# Side-chain changes in a minibinder for a DNA specificity protein

The target is an Enterobacterales protein containing a type I restriction modification DNA specificity domain. The site combines an extended, largely hydrophobic loop at the start of the chain with the helix that follows, which carries many charged side chains.

Target sequence: MKISIPLPSLSEQKKIAYEEGIKENMRKLQDNLSAPVIDTGSEINVAGFSDKHLLTEENGWEPPAGELIDAWFTQFKRAFPEYNSDKKLGYLLGMVGSNTDRRIRTFRTGERPIPYGVWRRFLVITGRVNQEILEVKGFFVD

The binder is a 63-residue miniprotein with four helices.

Starting sequence: SEEEALRKIEYLFQYGTAEELKDFLRELGNPDELLSLFKVFASINGKNSKVKARFFRRLLKKS

Co-folded model of the target and the binder:
Amino acid sequence: MKISIPLPSLSEQKKIAYEEGIKENMRKLQDNLSAPVIDTGSEINVAGFSDKHLLTEENGWEPPAGELIDAWFTQFKRAFPEYNSDKKLGYLLGMVGSNTDRRIRTFRTGERPIPYGVWRRFLVITGRVNQEILEVKGFFVD
Amino acid sequence: SEEEALRKIEYLFQYGTAEELKDFLRELGNPDELLSLFKVFASINGKNSKVKARFFRRLLKKS
């Protein structure tokens, strides 16, 4: 004789899971308003560089110069010891694999342009731009 | 009792191993439905413990 636990439909299970996740995301966004102001001094004059790296792709994004990447990554690593290597920083930015530190170095030297998504994540984490919230067009049923 | 089973499921969902959870669920009448439930949560939210607790409480309230 076994007890069965009644469950709502799969559709209701998914909706409840989605709603609770959204509530948590809203709480996290509110918490971001209290993030500290970090002023570690600039090693470069940003006015000497294009600001097109702050734009979204649809608004004419261009990758930042390697010198700017180098300076801003150095600033970040100095402010946050837990990310004080290129490998750790690359993982924070969503990169994976054993070559992450080499890839980061190629961006800092200008050998390779930094991908939009990697740079955008850095801009968001450092509070330089808002994170884009994508519109949910609908919940597709499979 | 159903209440005791729900408390143990919630505990194992939060803190148990997959094996411990599966072992307990086999003592219940609908283990496959309950395993599917936890997979649904994980696919959407990963391992956020606060979201897990809210999800579980809302899903199993009688409505």

All structures and outcomes here are computational predictions, untested by experiment. Each trial changes the baseline, meaning the best binder so far, and changes carry forward only when they improve on it.

## A5Q+R58H

In the model, does A5Q+R58H tighten or loosen the complex? It loosens it greatly, leaving no reliable placement for the binder. Binder Ala5 only grazes target Ile5, but binder Arg58 rests against target Ile16 and forms salt bridges with Glu19 and Glu20. Histidine, shorter and mostly uncharged, probably cannot replace those bridges.

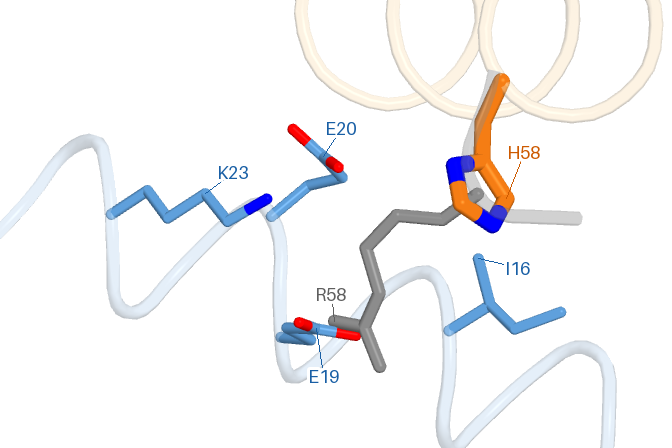
R58H, with the old side chain gray, the new one orange, and target Ile16, Glu19, Glu20 and Lys23 blue. The close-ups each come from a single predicted structure, whose polar contacts are dashed; the description keeps to bonds found in a majority of the models.

## E2D+G29E+V40Y

Does predicted binding get worse or better with E2D+G29E+V40Y? Much worse, with no dependable complex. In the baseline, binder Gly29 makes a backbone hydrogen bond with target Ile3, and binder Val40 meets target Gln13 and Lys14. Larger side chains may distort the loop or crowd the helices.

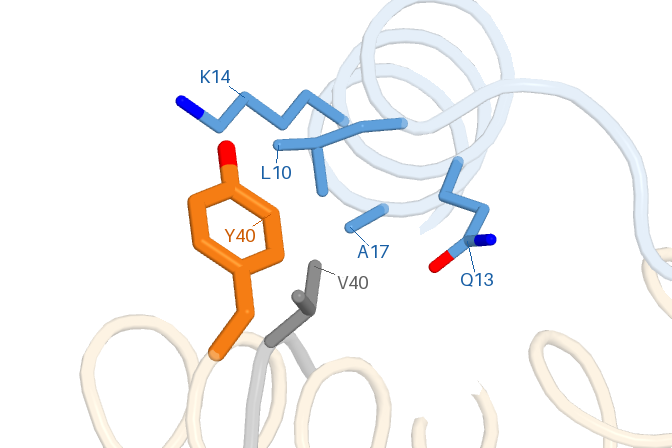
V40Y beside target Leu10, Gln13, Lys14 and Ala17.

## E2R+L37A+F38Y

Does E2R+L37A+F38Y retain, exceed or fall short of the baseline's predicted binding? It exceeds it and becomes the baseline. Binder Ala37 gives up most of leucine's contact with target Leu7 and Gln13, and binder Leu34 leaves target Ile5. However, binder Leu59 now reaches target Leu7, and binder Lys62 reaches target Ile16. The smaller residue may let the fourth helix settle closer; binder Arg2 and Tyr38 make little direct contact.

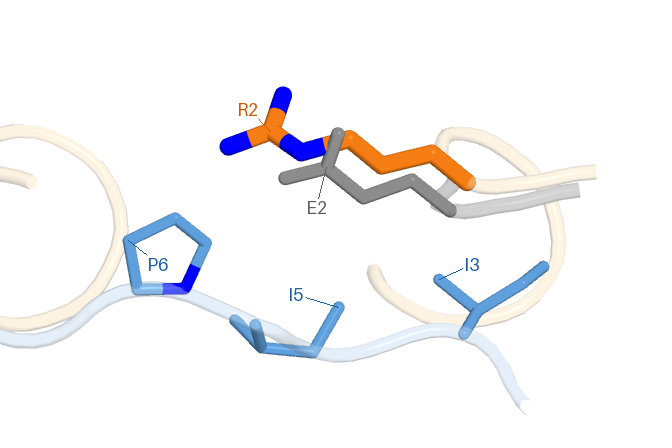
E2R beside target Ile3, Ile5 and Pro6.

## E33R+F55Y

Does E33R+F55Y tighten or loosen the modelled complex? It loosens it sharply, though the contacts hardly explain why. Binder Tyr55 sits against target Ile16 and Ala17 as phenylalanine does, and binder residue 33 still brushes target Leu7. Burying tyrosine's hydroxyl could be costly, as could the charge reversal.

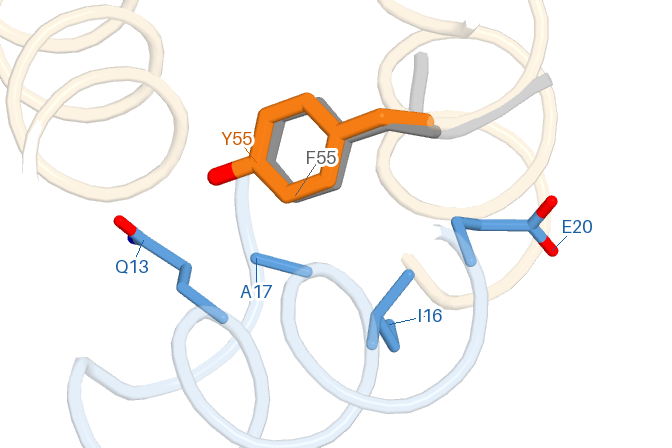
F55Y with target Gln13, Ile16, Ala17 and Glu20.

## R26Q+L34A+R58Y

Should we expect worse or better binding from R26Q+L34A+R58Y? Far worse, and the model cannot place the binder with confidence. Tyrosine lacks the charge that pairs binder Arg58 with target Glu19 and Glu20, while alanine offers target Leu7 less hydrophobic surface than binder Leu34 does. Either loss could matter.

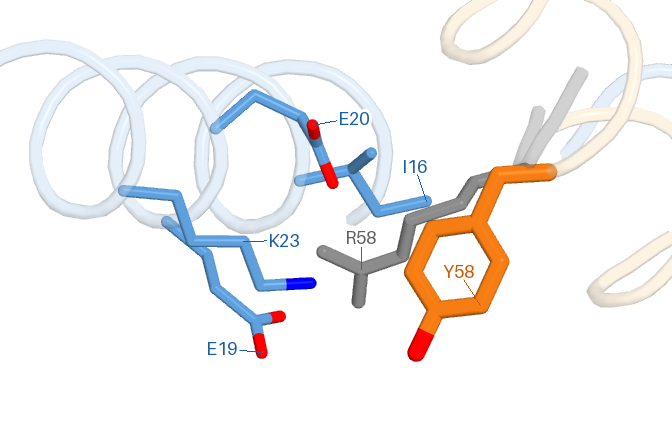
R58Y with target Ile16, Glu19, Glu20 and Lys23.

## E33D+L34Y

Does E33D+L34Y match, beat or trail the baseline in computed binding? It trails by a wide margin. Both new residues contact target Leu7, and binder Tyr34 hydrogen bonds to the backbone of target Ile5, but binder Asn30 loses its packing there. The bulky ring may disturb the fit more than its hydrogen bond repays.

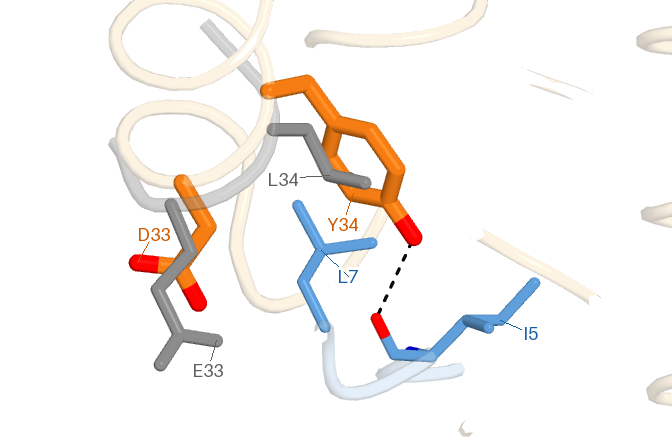
E33D+L34Y beside target Ile5 and Leu7.

## F41L+R54Q+R58L

Is the modelled complex tighter or looser with F41L+R54Q+R58L? Much looser, with no trustworthy arrangement. In the baseline, binder Arg54 bridges to target Glu20 and Glu24, and binder Arg58 to target Glu19 and Glu20. Neutralizing both plausibly leaves this acidic patch without partners.

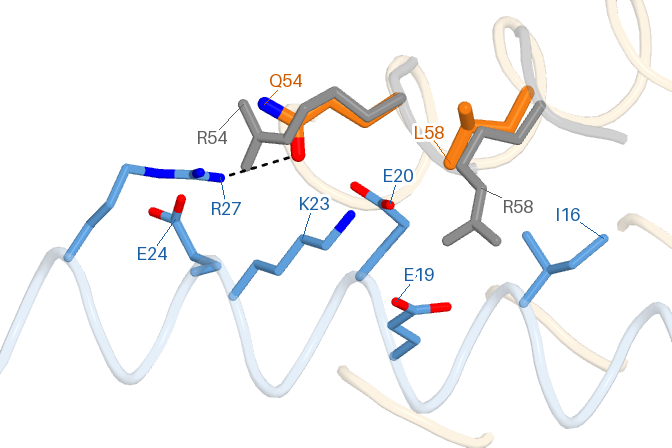
R54Q+R58L with target Ile16, Glu19, Glu20 and Glu24.

## N45T+R54H+K62Q

Does N45T+R54H+K62Q make predicted binding worse or better? Much worse. Binder His54 still touches target Glu20 but forms no salt bridges, and binder Gln62 loses lysine's contacts with target Glu12 and Ile16. Binder Asn45's hydrogen bond to the backbone of target Ala17 also goes. The lost charge pairs are a likely contributor.

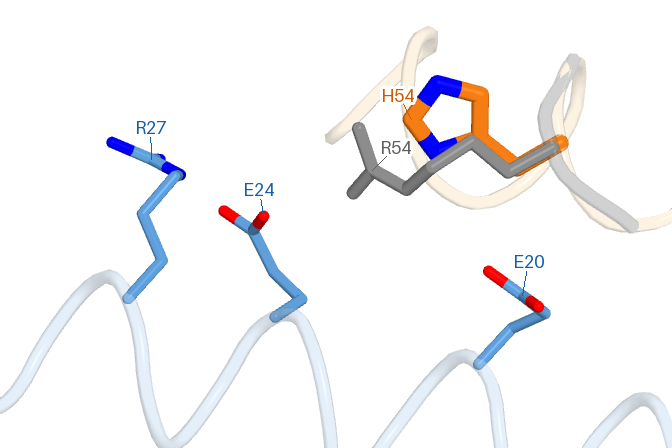
R54H beside target Glu20, Glu24 and Arg27.

## L28F+L34K

Does L28F+L34K retain, exceed or fall short of the baseline's modelled binding? It falls far short, and the binder's position becomes uncertain. Binder Leu28 only skims the target's loop, whereas binder Leu34 lies against target Leu7, a hydrophobic neighbor that probably suits charged lysine poorly.

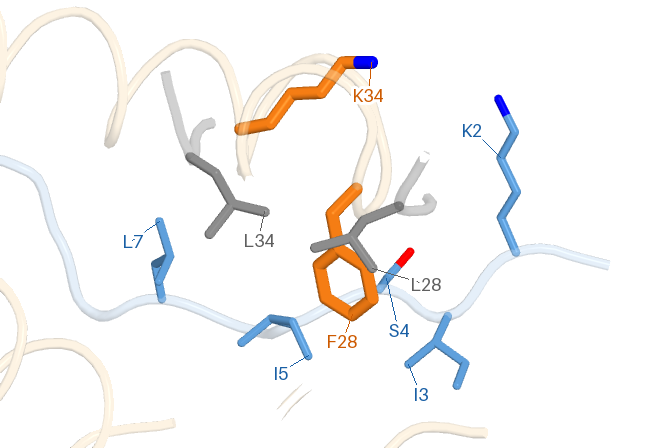
L28F+L34K overlaid on the earlier design's pose, with target Lys2, Ile3, Ile5 and Leu7.

## E33M+N48E

In the model, does E33M+N48E tighten or loosen the complex? It loosens it greatly, and no convincing fit emerges. Binder Glu33 only brushes target Ile5 and Leu7, as binder Asn48 does target Glu24 and Lys28. Such faint contacts do not explain the drop.

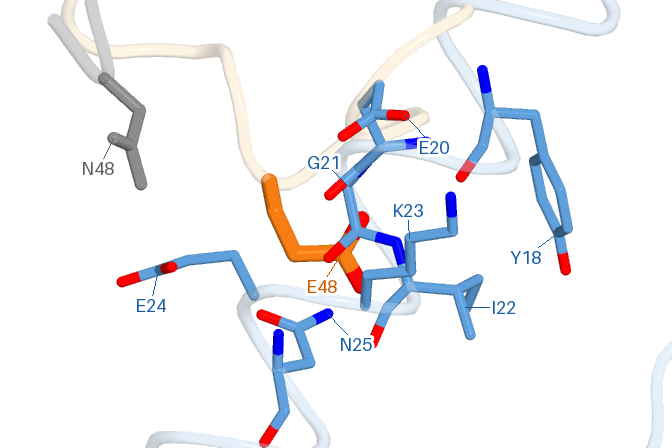
N48E overlaid on the earlier design's pose, with target residues including Glu20, Gly21 and Glu24.

## N45S+L59I

Is predicted binding worse or better with N45S+L59I? Most likely neither, so the baseline stays. Binder Ile59 keeps leucine's contacts and adds target Ile16, while binder Ser45 drops the hydrogen bond to target Ala17. These shifts and others nearby may roughly cancel.

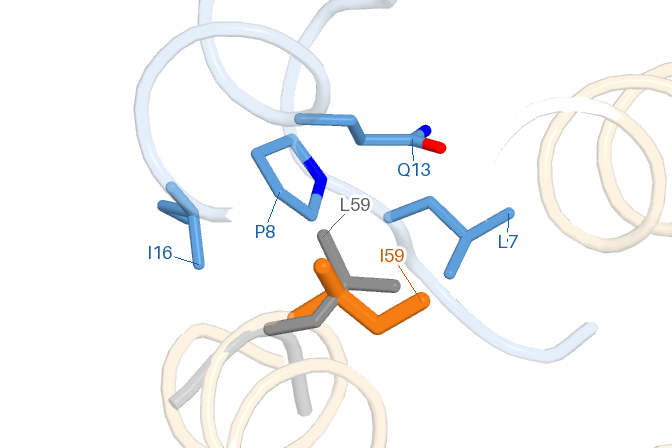
L59I with target Leu7, Pro8, Gln13 and Ile16.

## R54K+F55P+S63A

Does R54K+F55P+S63A match, beat or trail the baseline's predicted binding? It trails badly, with no reliable docking. Proline removes the binder ring that covers target Ile16 and Ala17, and probably disrupts the fourth helix. Alanine also lacks the hydroxyl of binder Ser63, a residue that hydrogen bonds to the backbone of target Pro6.

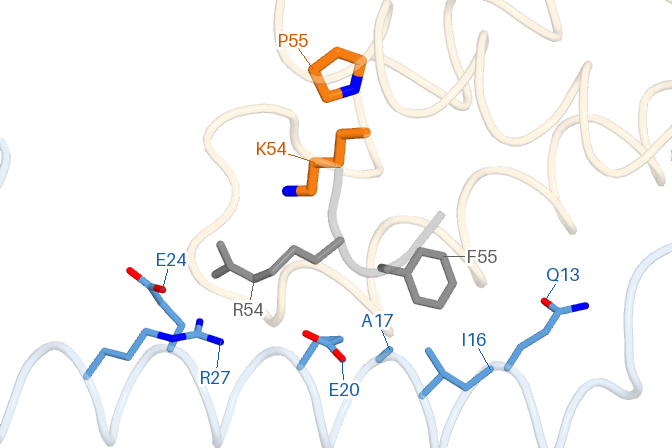
R54K+F55P overlaid on the earlier design's pose, with target Ile16, Ala17, Glu20 and Glu24.

## R2Q+L59I

Does R2Q+L59I tighten or loosen the modelled complex? Neither appreciably, and the baseline stands. Binder Gln2, like arginine, only skims the target's loop. Binder Ile59 again adds target Ile16 with no overall gain, suggesting that leucine and isoleucine serve similarly here.

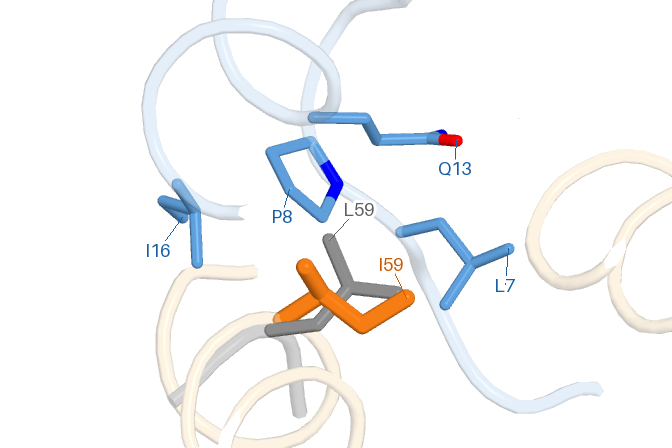
L59I beside target Leu7, Pro8, Gln13 and Ile16.

## A37V+N48F

Does computed binding get worse or better with A37V+N48F? Worse. Binder Val37 gains contact with target Leu7 as binder Leu59 loses it, and binder Arg54 loses its bridge to target Glu24. Binder Phe48 finds no lasting partner. Added bulk at binder position 37 may partly reverse the earlier repacking.

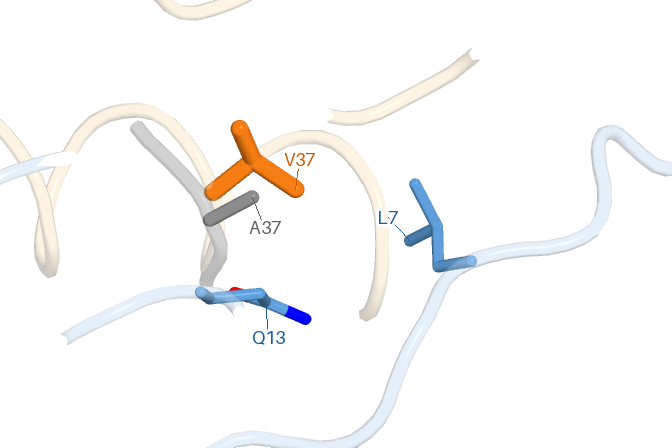
A37V beside target Leu7 and Gln13.

## S1L+N30Y+L34A

Does S1L+N30Y+L34A retain, exceed or fall short of the baseline's predicted binding? It falls far short, leaving the binder without a credible position. Binder Asn30 normally nestles against target Ser4 and Ile5, hydrogen bonding to the latter's backbone, while binder Leu34 covers target Leu7. Replacing both probably undermines the hold on this loop.

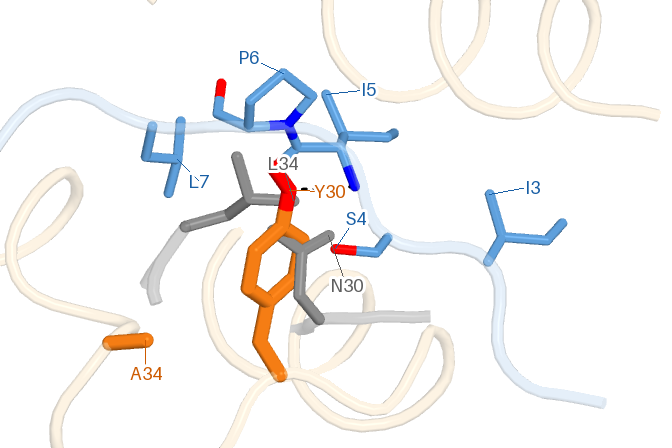
N30Y+L34A with target Ile3 through Leu7.

## R54S+F55L

Is the modelled complex tighter or looser with R54S+F55L? Far looser. Binder Ser54 loses the salt bridges to target Glu20 and Glu24, and binder Leu55 meets target Glu20 instead of Ile16 and Ala17. Neighboring contacts also rearrange, suggesting a shifted fit along the target's helix.

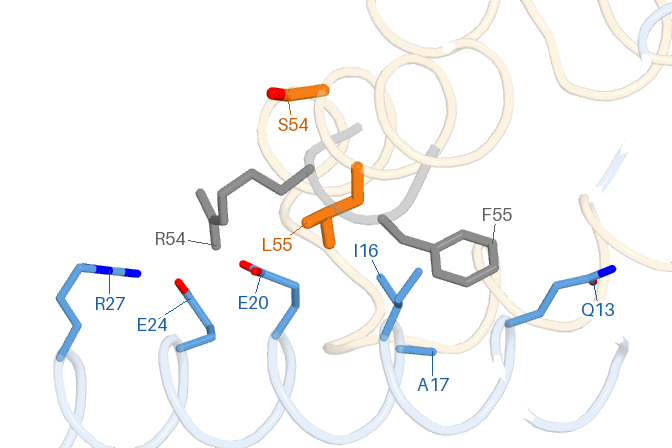
R54S+F55L with target Ile16, Ala17, Glu20 and Glu24.

## R26N+N45F+R58Y

Should we expect worse or better binding from R26N+N45F+R58Y? Much worse, with no well-defined complex in the model. Binder Arg58's charge is again missing opposite target Glu19 and Glu20. Phenylalanine may also crowd the spot where binder Asn45 meets target Ala17.

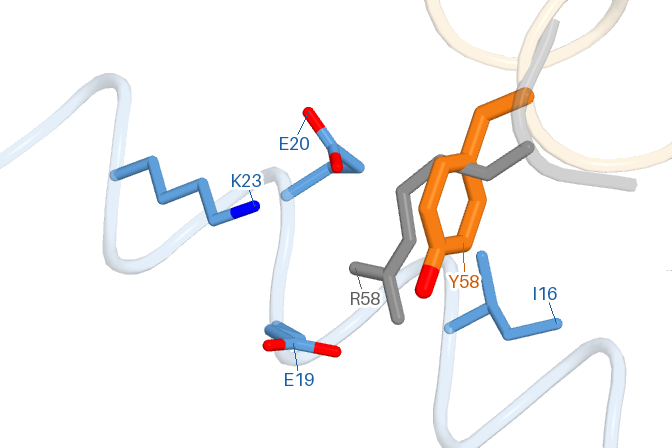
R58Y beside target Ile16, Glu19, Glu20 and Lys23.

## L6K+L34I

Does L6K+L34I match, beat or trail the baseline's computed binding? It beats it and becomes the baseline. Binder Lys6 keeps the contact with target Ile5, presumably through its hydrocarbon stem, and binder Ile34 stays against target Leu7. Binder Glu33 gains packing and a hydrogen bond to the backbone at target Leu7, and binder Val40 reaches target Leu10, although binder Ser63 releases target Pro6. The benefit may come from this resettling of neighbors.

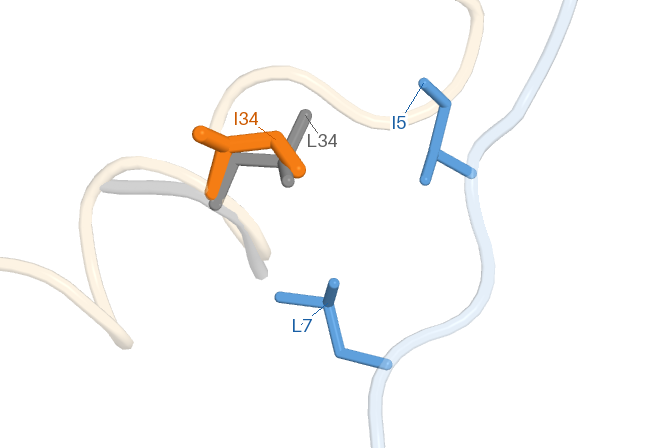
L34I beside target Ile5 and Leu7.

## A37Q+F55V

In the model, does A37Q+F55V tighten or loosen the complex? It loosens it greatly. Binder Val55 touches target Ala17 and Glu20 but loses phenylalanine's contacts with target Gln13 and Ile16, while binder Gln37 only grazes target Gln13. Binder Val40 and Ile44 lose contacts too, suggesting that the helices mesh less well.

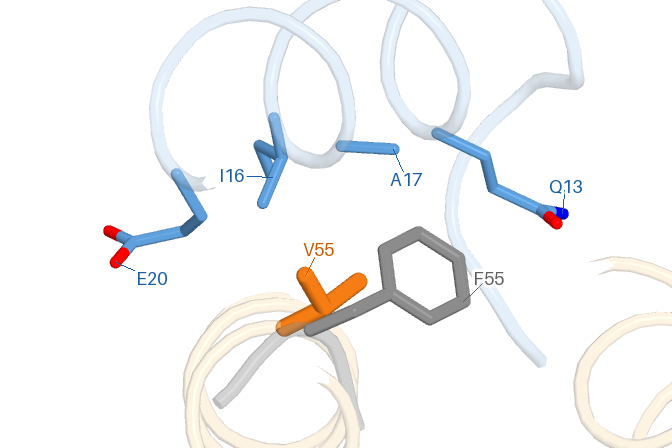
F55V with target Gln13, Ile16, Ala17 and Glu20.

## E2R+L6K+L34I+L37A+F38Y

The best design combines E2R+L37A+F38Y with L6K+L34I. It is predicted to bind far better than the start, with a confidently modelled interface.

Final sequence: SREEAKRKIEYLFQYGTAEELKDFLRELGNPDEILSAYKVFASINGKNSKVKARFFRRLLKKS

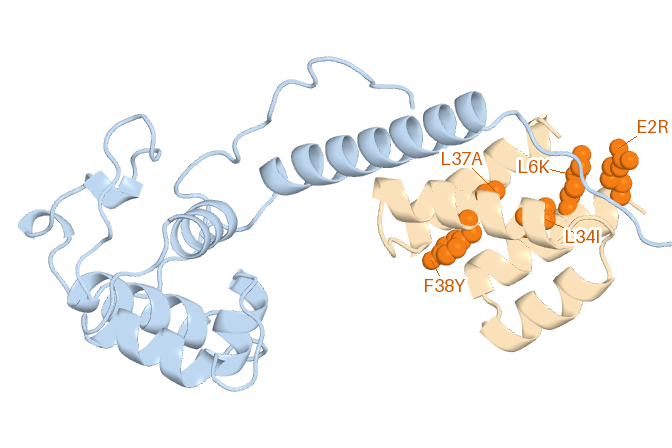
The final complex, with the target pale blue, the binder pale orange and side chains that differ from the start as orange spheres.

## What this target wants

Every trial combines changes, so preferences at single positions are inferences. Along the target's helix, the predictions favor positive charges around a hydrophobic center. Binder Arg54, Arg58 and Lys62 between them pair with target Glu12, Glu19, Glu20 and Glu24, while binder Phe55 covers target Gln13, Ile16 and Ala17, supported by binder Val40 and Ile44. Every variant replacing binder Arg54, Phe55 or Arg58 fares far worse.

Along the target's loop, the predictions favor hydrogen bonds to the backbone, made by binder Arg26, Gly29, Asn30 and Glu33, and leucine or isoleucine at binder positions 34 and 59 around target Leu7. A small residue seems to suit binder position 37. They disfavor tiny, charged or aromatic residues at binder position 34, proline in the fourth helix, and loss of the positive charges facing the target's glutamates.